# Mutating a minibinder against restriction endonuclease subunit S

The target is a bacterial restriction endonuclease subunit S, possibly a single domain of it.

Target sequence: MKMEEWKECKLSDIVEINPTESLKKGTVAKKIGMDVLQPYCRAIPSFSFEPYTGGTKFKNGDTIMARITPCLENGKTAMVNILDDNEIGFGSTEYIVFRAKNNITDPFFVYYLVTSD

Starting binder: DRRVRRLKRIFERARRDADPERRRHYEIGLEMLDNMEVLEDTGDVRRARPRSSAGNEVELEVTKDSGKVRRRDVNPPEVPPAVINILAAVLR

Structure prediction before any mutation:
């Protein structure tokens, strides 16, 4: 019988927070503004095409969460579902982005984890 | 307990949206949450052993003052790493 080694467990083992993405300024990309997010709604109902000038970037499958009140308190947290696999979208500087690590978990688990009480 | 119920709801919701392979992973996780045997509960640490009927088994250790969670694979059957890491990460 063989003793296994103890391993520390951290949230960062399964979720990447505010992952770095590159998007050249001026690139027309899909924007998800704070005003588009619905309270307590996973789905993103609409987006606009705008030149990137700044703001938080993300990929499909990411959970984006408003970090400022009252938007945070109103449950403005959504899972990005309107991008292609390699496509970069952007939105408010006040988003926190949570990304599931591919070999570890999946986007739905991350969304429900982030939105749980 | 409220923490266990919260974790079960997270697993249940994720399972509902998952493809068939990932659904099985969450079913294993739910079973392990239901079968968590407490091994040790001292002033410093709590240890538990969630396991499934499929032979998935880990030991979890929570250090009470820091909230730090550690895990140890007891029998190394092939258990998908995502299930174990998810279980360990959210049982703080």

All structures and binding effects described here are computed predictions, not measurements.

1. The first variant changes Ile86 to Met in the binder's third helix. Computed binding goes up. Both side chains rest against the target's Phe109, so no new partner explains the gain, though unbranched, flexible methionine may fit the ring better. This variant becomes the baseline, the best design so far, on which further mutations are made and judged.

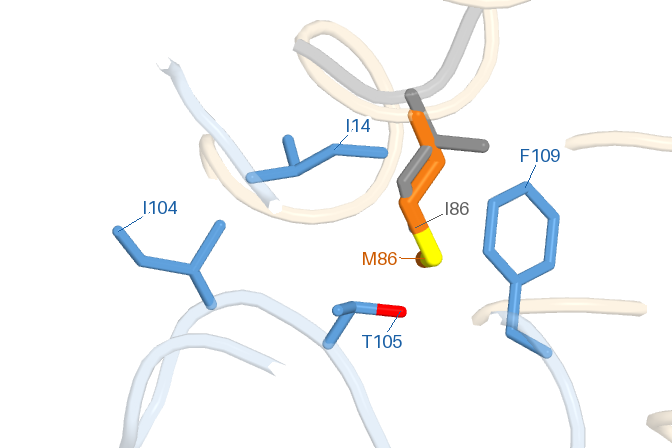
Ile86 to Met near the target's Ile14, Ile104, Thr105 and Phe109, with the old side chain gray, the new one orange and target residues blue. Here and below, any dashes link polar atoms that lie close in one sampled model; the discussion ignores those that don't recur across predictions.

2. Lys68 to Glu in the fourth strand comes with Val90 to Ala in the third helix. The predicted effect is positive. Val90 had no stable contact, whereas Ala90 meets the target's Phe109 and Leu113, perhaps because a smaller side chain lets the helix settle closer. Glu68 trades packing against the target's Glu8 for a seemingly unfavorable pairing of negative charges. Neither mutation is tested alone, and both enter the baseline.

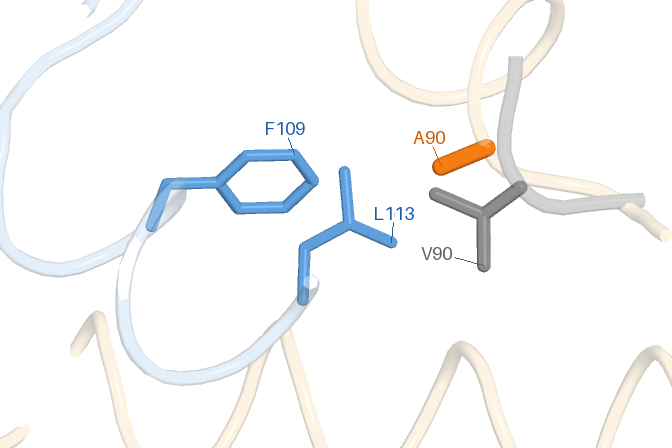
Val90 to Ala, with the target's Phe109 and Leu113.

3. Asn85 to Tyr, also in the third helix, sends computed binding sharply down. Asparagine touched the target's Ile104, while the ring lies against Cys9, Lys10, Leu11 and Ile14. Elsewhere, binder Arg22 loses its salt bridge to the target's Asp106, suggesting that the added bulk disturbs the surrounding fit. Asn85 stays.

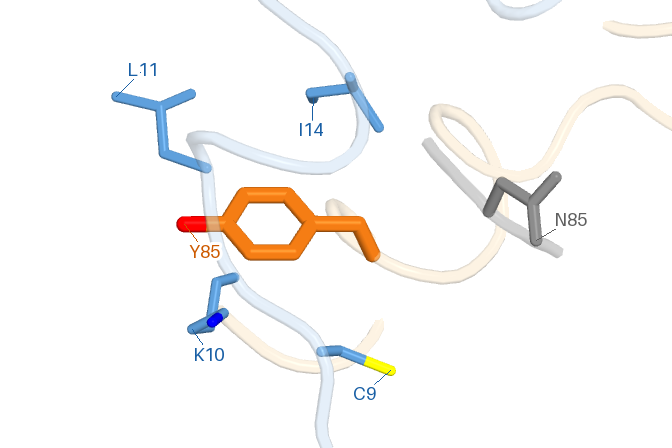
Asn85 to Tyr beside the target's Cys9, Lys10, Leu11 and Ile14, with the old binder overlaid on the new pose.

4. This variant pairs Arg22 to Lys in the second helix with Ala89 to Gly in the third. The predicted effect is negative. Lysine still touches the target's Asp106 but, despite its charge, forms no salt bridge. Glycine lacks the methyl group that met the target's Ile14 and tends to destabilize helices. Either could be responsible, and neither is kept.

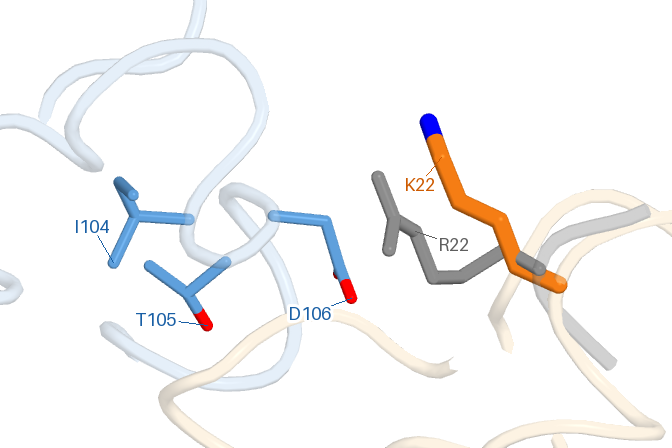
Arg22 to Lys, with the target's Ile104, Thr105 and Asp106.

5. With Arg47 to Glu in the second strand and Arg70 to Leu in the fourth, computed binding drops steeply. Both arginines lay against the target's Trp6, and Arg70 also reached Lys7 and Glu8. Neither replacement holds a contact. The binder shifts, breaking the backbone hydrogen bonds from its Val69 and Arg71 to the target's Cys9 and Lys7. The arginines may help keep these strands paired, and the baseline retains them.

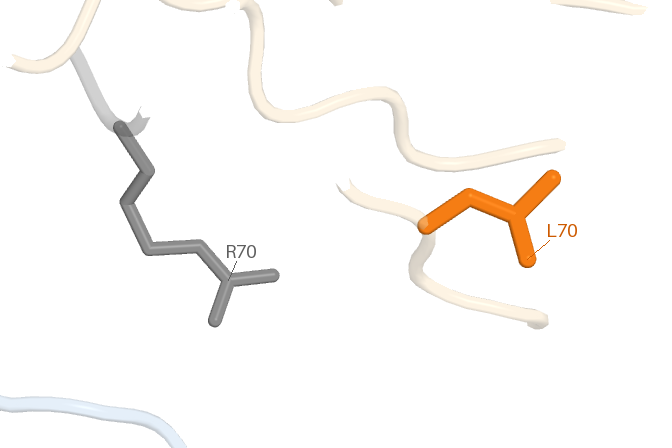
Arg70 to Leu, with the old binder overlaid on the new pose and no target residue near enough to draw.

6. Val69 to Tyr and Arg71 to Ala both alter the fourth strand. Their predicted effect is strongly negative. The backbone hydrogen bonds to the target's Cys9 and Lys7 survive, and tyrosine touches Cys9 as valine did. Alanine removes a positive charge near Lys7 but also gives up packing against Lys7 and Cys9. That loss, or the ring's bulk, may outweigh any relief of repulsion. Both are discarded.

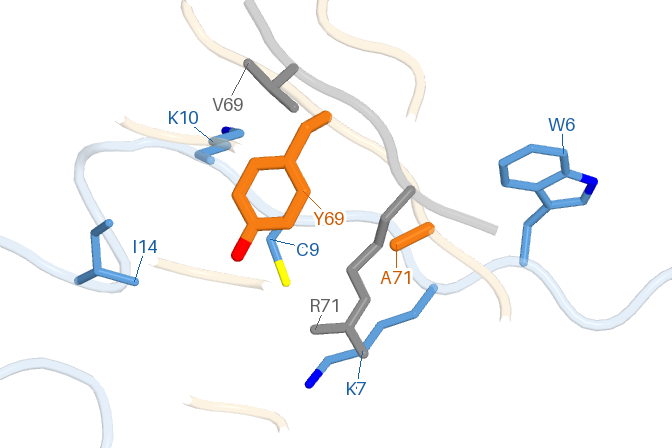
Val69 to Tyr and Arg71 to Ala near the target's Trp6, Lys7, Cys9, Lys10 and Ile14, with the old binder overlaid on the new pose.

7. Arg22 to His is combined with Glu59 to Leu in the third strand, and computed binding falls a long way. Shorter and mostly neutral, histidine touches the target's Asp106 without a salt bridge. Leucine meets the target's Trp6 just as glutamate did. The missing bridge is a plausible but unisolated cause, and the baseline stands.

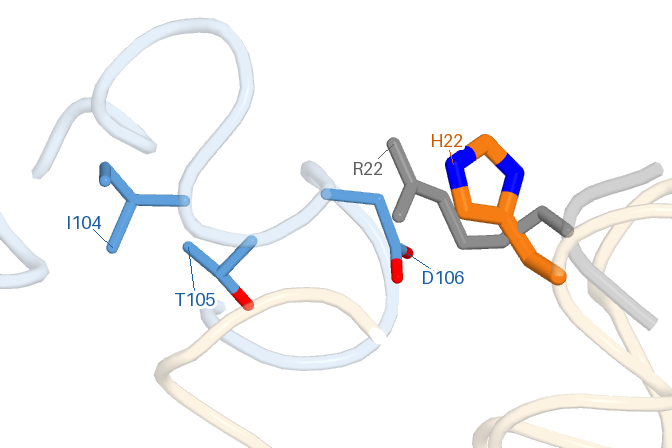
Arg22 to His, with the target's Ile104, Thr105 and Asp106.

8. Next come Phe11 to Trp in the first helix and Glu61 to Ile in the third strand. The predicted effect is large and negative. Tryptophan extends the contact with the target's Phe109 to Tyr112 and Leu113, while isoleucine keeps glutamate's contact with Trp6. However, the binder's Arg22 salt bridge and Arg47 packing disappear, so a larger hydrophobic footprint may come at the expense of fit elsewhere. Neither mutation is retained.

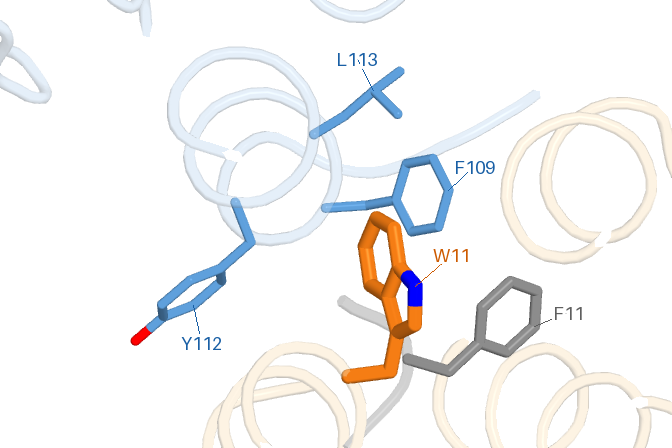
Phe11 to Trp, with the target's Phe109, Tyr112 and Leu113.

9. Arg70 to Lys, alone in the fourth strand, brings computed binding far down. Lysine touches the target's Trp6 but no longer Lys7 or Glu8, and the backbone hydrogen bond between binder Asp73 and target Glu4 is lost. Because the charge is conserved, arginine's reach and flat guanidinium group probably matter. Arg70 remains.

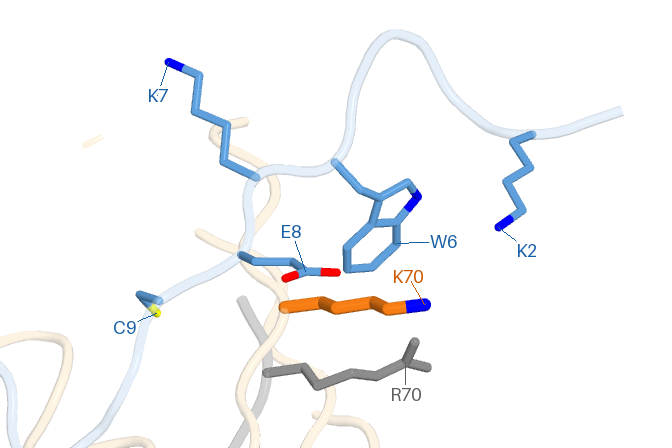
Arg70 to Lys, with the target's Lys2, Trp6, Lys7, Glu8 and Cys9.

10. The same strand receives Arg70 to Ser and Arg72 to Leu, with a strongly negative predicted effect. Serine has no lasting contact. Arg72 ran along the target from Met3 to Trp6, whereas leucine only grazes Glu4 and Trp6, and the binder moves. This acidic, aromatic stretch appears to suit long, positive side chains. The baseline is unchanged.

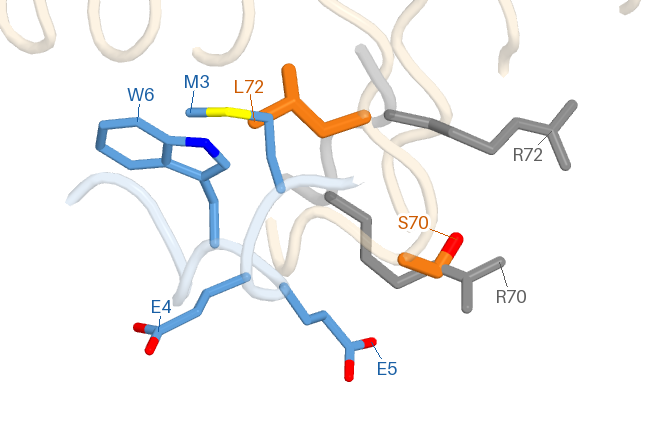
Arg72 to Leu and Arg70 to Ser near the target's Met3, Glu4, Glu5 and Trp6, with the old binder overlaid on the new pose.

11. Asp73 to Ala in the fourth strand accompanies Met86 to Ile, the starting residue. Computed binding goes down substantially. Position 73 loses its backbone hydrogen bond to the target's Glu4, presumably through movement, since alanine has the same backbone groups. Isoleucine keeps the target's Phe109 but misses Thr105, which methionine reaches in this baseline. The result agrees with the first variant, although either mutation may contribute. Both are dropped.

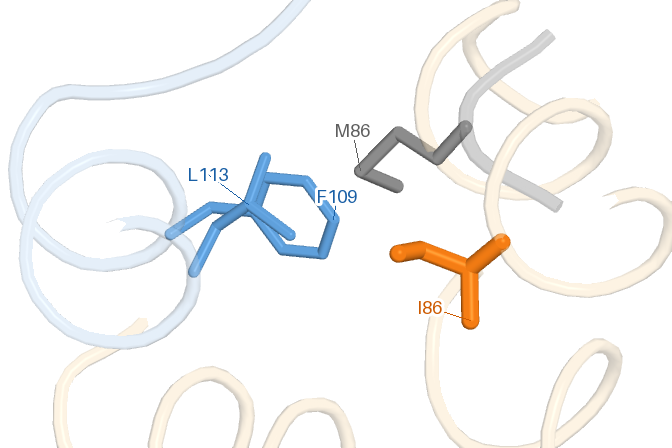
Met86 to Ile beside the target's Phe109 and Leu113, with the old binder overlaid on the new pose.

12. For Arg6 to Tyr in the first helix, the predicted effect is severely negative. Arginine lay against the target's Ser116 and hydrogen-bonded to it. The variant cannot be placed reliably on the target, so its contacts are unknown, though a rigid ring may be a poor substitute for a flexible hydrogen-bond donor. Arg6 is kept.

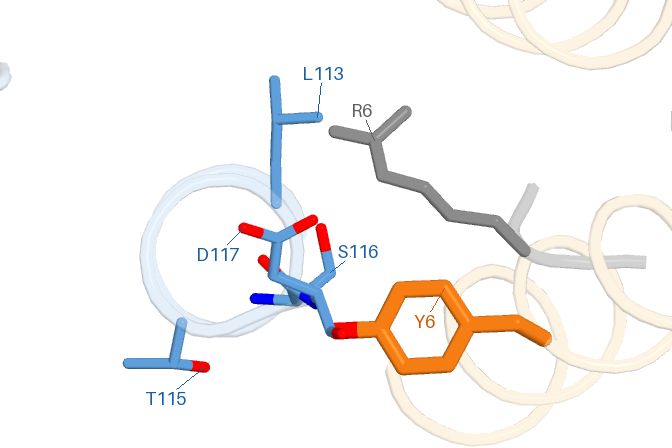
Arg6 to Tyr near the target's Leu113, Thr115, Ser116 and Asp117, with the variant overlaid on the earlier design's pose.

13. Phe11 to Ile and Arg70 to Ile together lower computed binding greatly. In the first helix, Ile11 scarcely reaches the target's Phe109, where the two rings used to meet. In the fourth strand, Ile70 holds only the target's Trp6, and the Asp73 backbone bond again breaks. Both replacements may be too short, and neither is adopted.

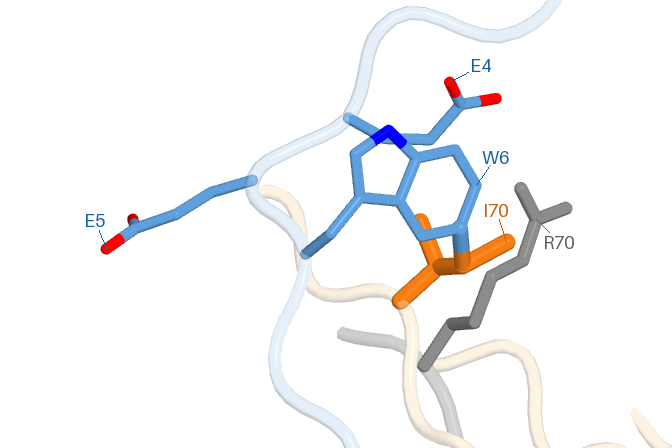
Arg70 to Ile beside the target's Glu4, Glu5 and Trp6, with the old binder overlaid on the new pose.

14. Leu60 to Val in the third strand joins Ala88 to Thr in the third helix. Computed binding goes up. Position 60 only brushes the target's Trp6 before and after, and position 88 keeps its contact with Cys9, so the contacts do not explain the gain. Valine generally suits strands, and threonine may fill the space beside Cys9 better. Both pass into the baseline.

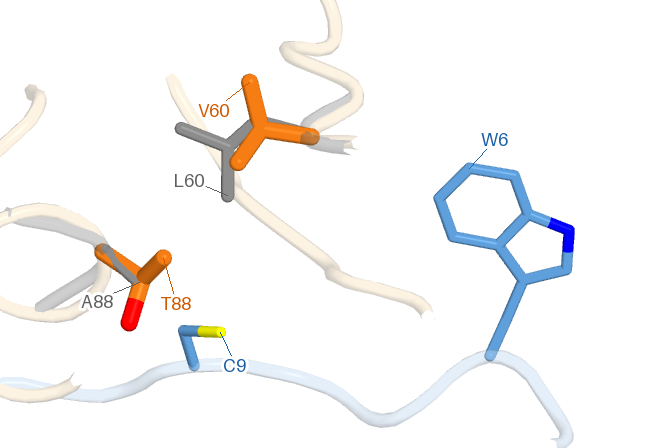
Ala88 to Thr and Leu60 to Val, with the target's Trp6 and Cys9.

15. Tyr26 to Phe in the second helix, together with Met86 to Asn, has a negative predicted effect. Both positions still touch the target's Phe109. Without the hydroxyl, Phe26 contacts the target's Asp106 but cannot hydrogen-bond to it, and the binder's Arg22 salt bridge also goes. Asn86 gains a hydrogen bond to the target's Thr105, which apparently does not compensate. The baseline holds.

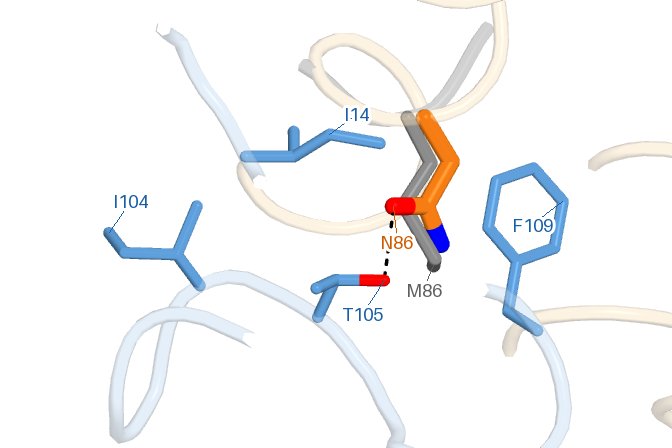
Met86 to Asn, with the target's Ile14, Ile104, Thr105 and Phe109.

16. Val69 to Phe in the fourth strand is paired with Asn75 to Leu in the following loop. Computed binding goes down steeply. Phenylalanine preserves the packing and backbone bond with the target's Cys9, while leucine loses a faint contact with Met1 and Lys2. Binder Ala90 also parts from the target's Leu113. These modest changes leave the size of the drop unexplained, though a ring at 69 may crowd the site. Neither is carried forward.

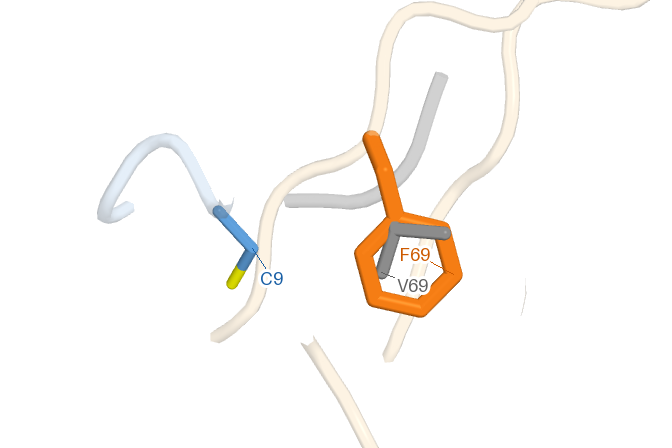
Val69 to Phe, with the target's Cys9.

17. Thr88 to Val changes the third helix, and the predicted effect is negative. Both side chains touch the target's Cys9, so the contacts offer no explanation. Since they are nearly the same shape, threonine's hydroxyl, or its polarity, is the likely advantage. Thr88 stays.

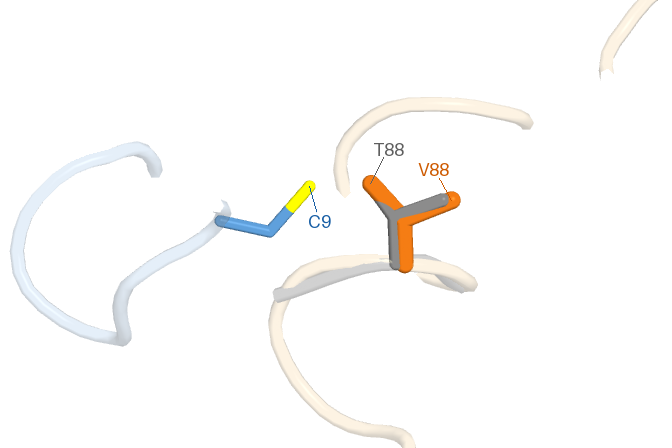
Thr88 to Val, with the target's Cys9.

The best design is variant 14, carrying Leu60 to Val, Lys68 to Glu, Ile86 to Met, Ala88 to Thr and Val90 to Ala. Its modelled interface is confident, and its computed binding is far above that of the start.

Final binder: DRRVRRLKRIFERARRDADPERRRHYEIGLEMLDNMEVLEDTGDVRRARPRSSAGNEVEVEVTKDSGEVRRRDVNPPEVPPAVINMLTAALR

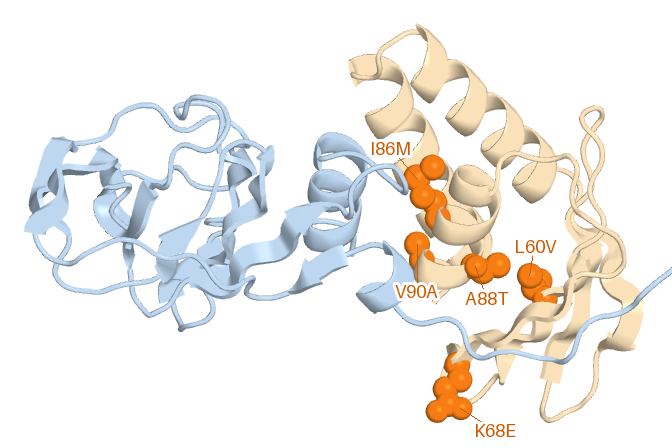
The final complex, with the target pale blue, the binder pale orange and side chains that differ from the start as orange spheres.

The predictions favor a binder that holds two regions of this target. Along the target's Lys2 to Cys9, they favor backbone pairing through binder Val69, Arg71, Asp73 and Val74, with arginines at 47, 70 and 72 against Trp6. Even lysine is a poor substitute at 70.

Around the target's Phe109, Tyr112 and Leu113, they favor closely fitted hydrophobic groups: binder Ile10, Phe11, a flexible Met86 and a small Ala90. Nearby, binder Thr88 suits Cys9 and Ala89 meets Ile14. Polar contacts border this patch, with binder Arg22 and Tyr26 engaging the target's Asp106, Asp17 engaging Arg42 and Tyr112, and Arg6 engaging Ser116.

The predictions argue against shortening the interface arginines and against new rings at binder positions 6 and 85. Rings at 69 and a larger ring at 11 also look unfavorable, though, like several preferences here, these rest on paired mutations.